Student: The target is a bacterial metal-dependent phosphohydrolase, with this sequence: MSTTDIVADIFDRFARNGHREYGESVTQEQHALQTAHLAEQDGADDLLVAAALLHDFGHLLHDEDAAAKGIDAIHEQIGAKFLSQHFAPEVVEPGRLHVQAKRYLCAVSRGYHATLSPASVRSLALQGGPFTADEIDAFRQNPHWKAAVRLRHWDDGGKDPQMQTPPLEHYRSHIAAGLQK

The starting design is a 64-residue minibinder: SLYERSRRLFGEYFYLHAKGMKEGKYDLVFDLFTDEESNLIISYLINTSSKEIMEAYEEYAKKQ

How does it sit?

Tutor: Its helices gather around the target helix bearing I74, Q77, I78 and K81. Binder residues F10, Y13, F14, F30, I41, I42 and L45 cover a hydrophobic patch centred on target I74 and I78. At the edges, binder D27 pairs with target R96, and the backbone of binder T48 and S50 hydrogen-bonds to the target loop at H62 and E64. All structures and outcomes here are computed rather than measured, with each effect judged by comparing predicted interfaces. We compare each trial with the template, the best design so far.

Student: Trial 1 swaps I42T, S49T and I53L in the binder. I42 rests on target I78, K81 and F82, while S49 and I53 only graze the target. What happens?

Tutor: The design ranks far lower, with no reliable pose from which to read contacts. Putting a smaller, polar threonine against that hydrophobic patch is a plausible cause, but three swaps share the result. The template stays.

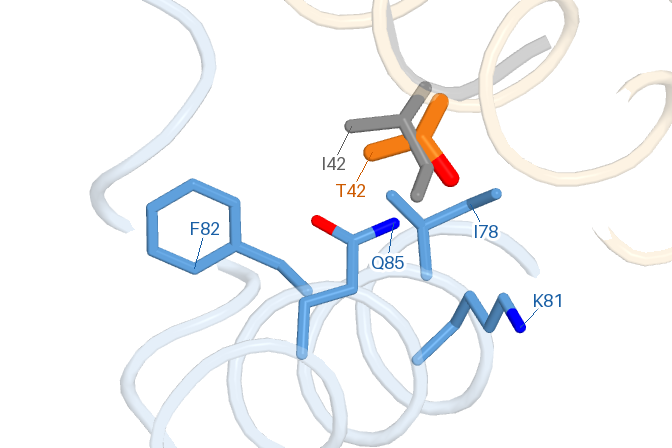
I42T beside target I78, K81 and F82, with the old side chain gray, the new one orange and target residues blue. Only one of the repeated predictions is pictured each time, with dashes for its possible hydrogen bonds; the text follows the consensus of the predictions, so the two can differ.

Student: Trial 2 is L45F alone. The leucine, in the third helix, lies against target H75 and I78.

Tutor: This ranks far higher and becomes the template. F45 keeps both contacts, adds target H62 and I74, and makes a backbone hydrogen bond to H62. Binder I53 now also leans on H62. The larger ring probably fills space that leucine leaves open between the target's helix and loop.

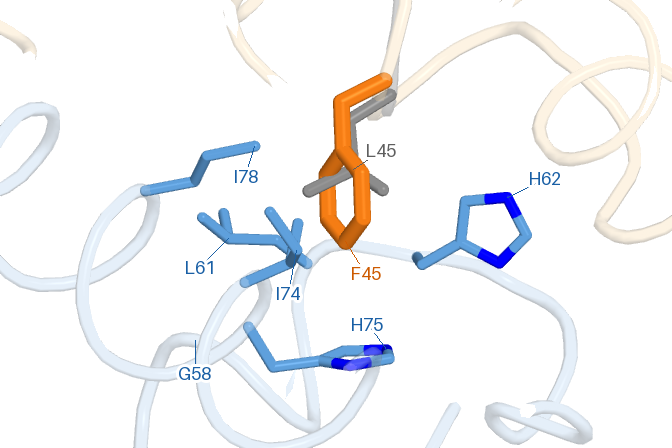
L45F among target H62, I74, H75 and I78.

Student: Trial 3 pairs F14M with I53L. F14 covers target I71 and I74, and I53 has that contact with H62.

Tutor: The pair ranks higher, and both swaps carry forward. M14 keeps the same partners, while L53 hardly reaches H62. Elsewhere, binder F10, F30 and S38 gain contacts with target I74, Q77 and K81, respectively. Flexible methionine may let the helices settle better, though neither swap can claim the credit alone.

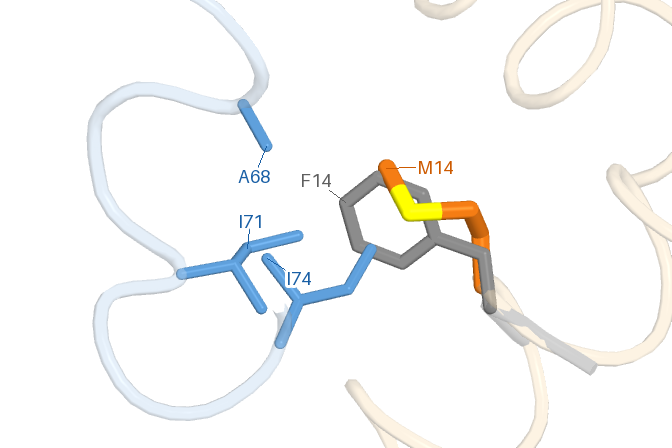
F14M next to target A68, I71 and I74.

Student: Trial 4 brings Y26N, I42S and M54F. Y26 leans on target Q77, I42 on K81 and F82, and M54 just brushes A68.

Tutor: It ranks far lower, so none is kept. N26 makes only glancing contacts, S42 loses F82, and F54 finds no steady partner. Binder D27 trades its salt bridge with target R96 for one with R103, and binder F10 and Y13 each lose a hydrophobic contact, suggesting a shifted pose. A small polar residue at 42 is again a suspect, without being isolated.

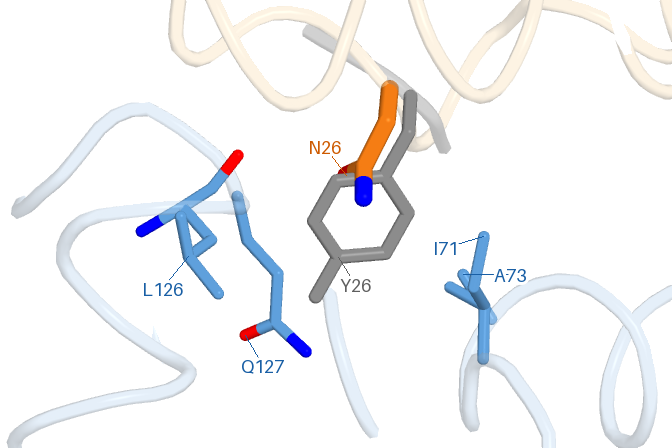
Y26N near target I71, A73, L126 and Q127, with the old binder laid onto the new pose.

Student: What about Y13F, F30Y and D35Y in trial 5? Y13 touches target I74 and I78, F30 lies across Q77, I78 and K81, and D35 skims K81.

Tutor: Together they rank far lower and are dropped. Y30 leaves Q77 and I78, hydrogen-bonding to the backbone of target A80 and touching R96. F13 moves from I74 to Q77, Y35 meets target Q85, and binder M14 and H17 lose contacts. The new hydroxyl at 30 may draw the ring away from its seat.

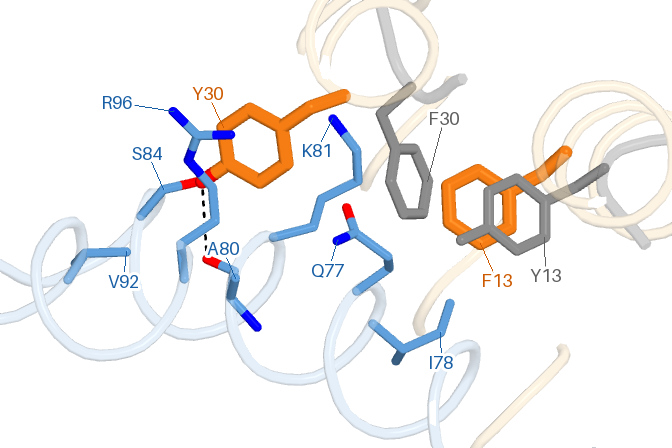
F30Y and Y13F with target Q77, I78, A80, K81 and R96.

Student: Trial 6 is S50G. This serine, in the fourth helix, hydrogen-bonds to target E64 through both backbone and side chain.

Tutor: The ranking is about the same, and the template stands. Glycine retains the backbone bond, so the serine hydroxyl seems to contribute little.

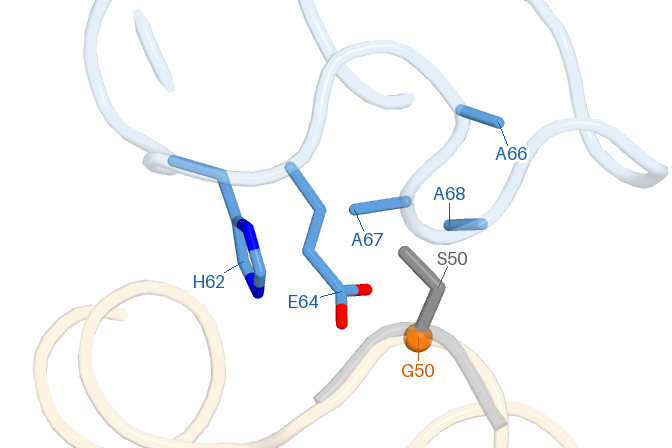
S50G beside target H62, E64 and A66.

Student: Trial 7 combines Y26P and L53F. Y26 rests on target Q77, and L53 is only lightly in touch with H62.

Tutor: That combination ranks lower and is set aside. P26 makes a backbone hydrogen bond to Q77 and F53 presses on H62, but binder F10, M14 and S38 lose target I74, I71 and K81. Proline's rigidity or the added bulk at 53 could be disturbing the wider fit.

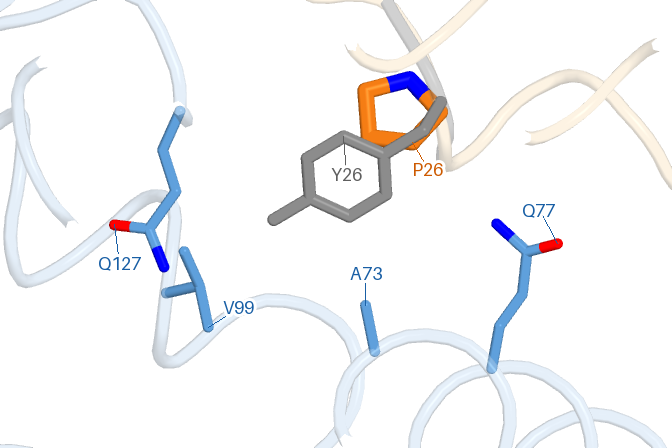
Y26P near target A73, Q77 and Q127.

Student: In trial 8 the swaps are A18E, Y26S and D27H. A18 has no steady partner, Y26 touches target Q77, and D27 has its salt bridge to R96 and a hydrogen bond to Q100.

Tutor: The design ranks higher, and all three enter the template. H27 lies against Q100 and makes a backbone hydrogen bond to R96. S26 only grazes Q77, as E18 does target G70. These contacts don't readily explain the gain, but the tyrosine and the salt bridge are evidently dispensable in this combination.

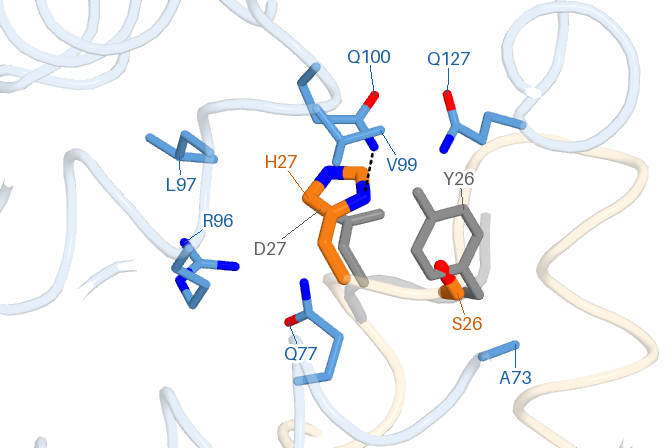
D27H and Y26S with target Q77, R96 and Q100.

Student: Trial 9 takes H27E with F30M. H27 meets target R96 and Q100, and F30 spans Q77, I78 and K81.

Tutor: Here the design ranks far lower, leaving the template in place. E27 keeps Q100 but loses the bond to R96. M30 keeps all three partners and adds a backbone bond to Q77, and binder D35 pairs with K81. Methionine may cover this surface less well than a flat ring, though the change at 27 could matter too.

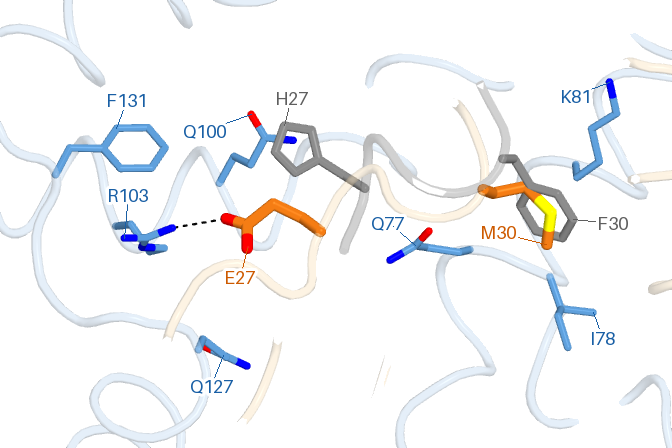
F30M and H27E with target Q77, I78, K81 and Q100.

Student: Trial 10 has S26G, H27D and M54E. S26 brushes target Q77, H27 has those same R96 and Q100 contacts, and M54 now rests on A68 and I71.

Tutor: It ranks lower and is not kept. D27 restores the salt bridge to R96 and the hydrogen bond to Q100, G26 still skims Q77, and E54 stays on A68 and I71. A charge against those nonpolar residues may be costly, or glycine may loosen the second helix. The regained salt bridge is not enough to lift this combination.

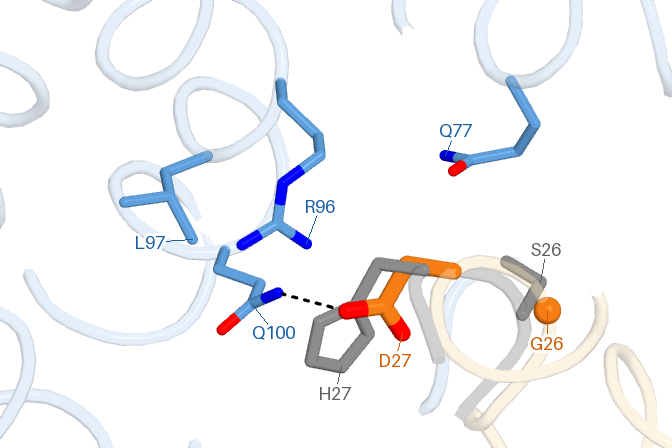
H27D and S26G with target Q77, R96 and Q100.

Student: Trial 11 changes only S50N, at the serine that bonds to target E64.

Tutor: It ranks roughly level, so serine stays. N50 keeps the E64 bonds, adds one to the backbone of target D65 and touches I71. Since glycine also ties, the shared backbone bond probably matters more than the side chain.

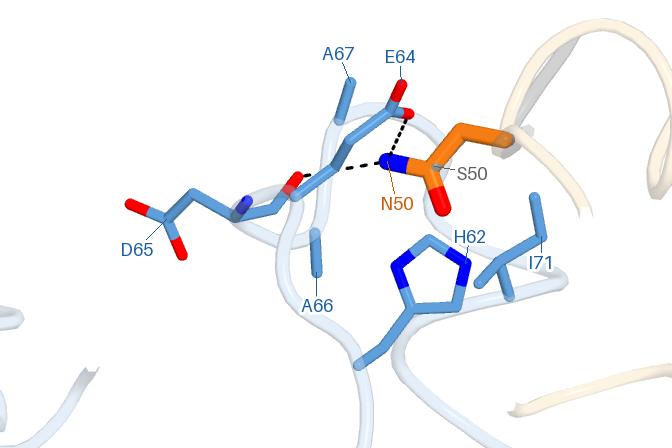
N50 in place of S50, beside target E64, D65 and I71.

Student: Trial 12 is F10M, in the first helix, where the ring touches target I74.

Tutor: The rank hardly moves, and F10 remains. M10 only grazes I74 and I78, while binder H17 picks up target Q77 and binder L53 picks up H62. Either the ring contributes little or those gains offset its loss.

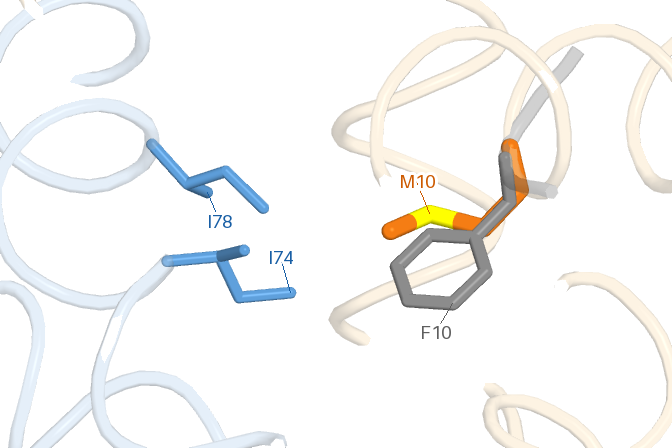
F10M near target I74 and I78.

Student: Trial 13 makes Y13F by itself. The tyrosine lies on target I74 and I78.

Tutor: This ranks alongside the template, which is unchanged. F13 keeps both contacts, so the hydroxyl looks unnecessary. That points toward F30Y or D35Y as the trouble in trial 5, although the template has changed since.

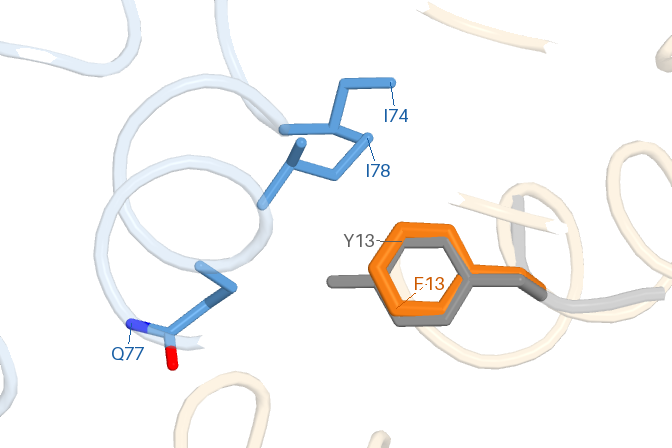
Y13F with target I74, Q77 and I78.

Student: Trial 14 is F30Q alone, at the ring covering target Q77, I78 and K81.

Tutor: Glutamine ranks far lower and is discarded. It loses I78 and only brushes Q77, K81 and R96, and a new salt bridge from binder D35 to K81 fails to compensate. Phenylalanine probably suits this spot because its nonpolar face covers both I78 and the carbon chains of Q77 and K81. That also fits the trials containing tyrosine and methionine, if the site needs a ring without a polar tip.

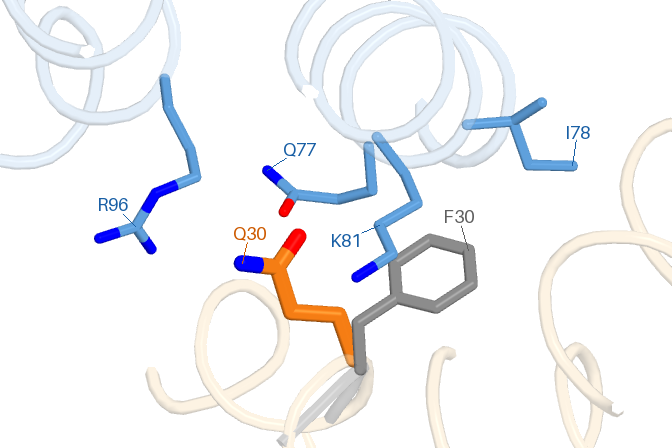
F30Q among target Q77, I78, K81 and R96.

Student: Trial 15 is D35E. The aspartate scarcely reaches target K81.

Tutor: There is no real change in rank, so D35 stays. The longer glutamate does form a salt bridge with K81, but such a pair at the rim may gain little over contact with water.

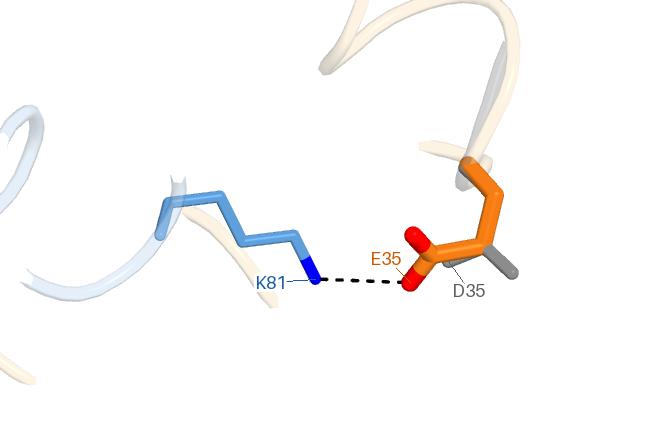
D35E beside target K81.

Student: Trial 16 joins K22L and F45H. K22 skims target L126 and G128, while F45 sits among H62, I74, H75 and I78.

Tutor: The pair ranks far lower and is dropped, and no dependable pose emerges. Histidine is smaller and more polar than phenylalanine, so it probably suits that pocket poorly, though K22L cannot be cleared.

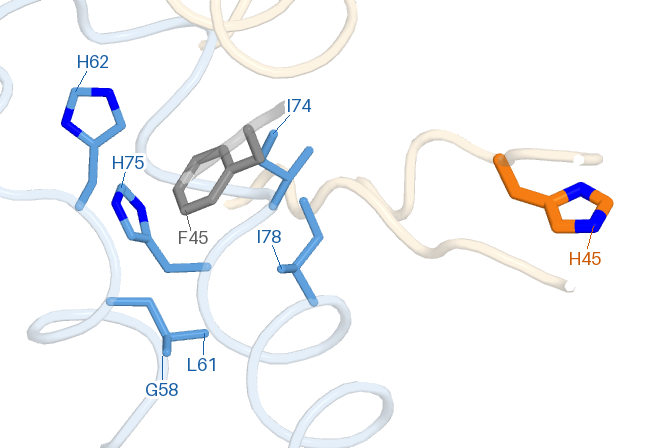
F45H with target H62, I74, H75 and I78, the variant laid onto the earlier design's pose.

Student: Which design is best overall?

Tutor: The template from trial 8, carrying F14M, A18E, Y26S, D27H, L45F and I53L. It ranks far higher than the start and has a confidently predicted interface. Its sequence is: SLYERSRRLFGEYMYLHEKGMKEGKSHLVFDLFTDEESNLIISYFINTSSKELMEAYEEYAKKQ

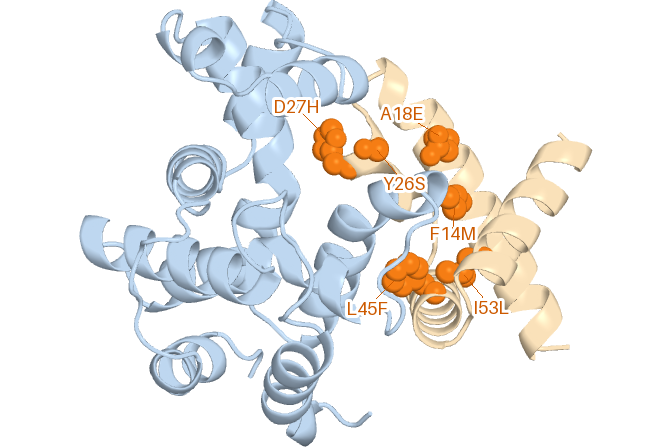
The whole final complex, with the target pale blue, the binder pale orange and side chains that differ from the start as orange spheres.

Student: So what does this target want from a binder?

Tutor: The predictions favor hydrophobic cover around target I74 and I78. The firmest evidence is for phenylalanine at binder 45, reaching target H62 and H75, and at binder 30, spanning target Q77 to K81. Binder 13 accepts tyrosine or phenylalanine, and binder 10 phenylalanine or methionine. With less certainty, because the swaps come in groups, they favor isoleucine at binder 42, methionine at 14 and 54, and serine at 26 with histidine at 27.

They argue against polar replacements at binder 30, and probably at 42 and 45. Extra hydrogen bonds at binder 50 or a salt bridge at 35 bring no predicted gain, so close nonpolar packing in the centre appears to matter more than added polar contacts at the rim.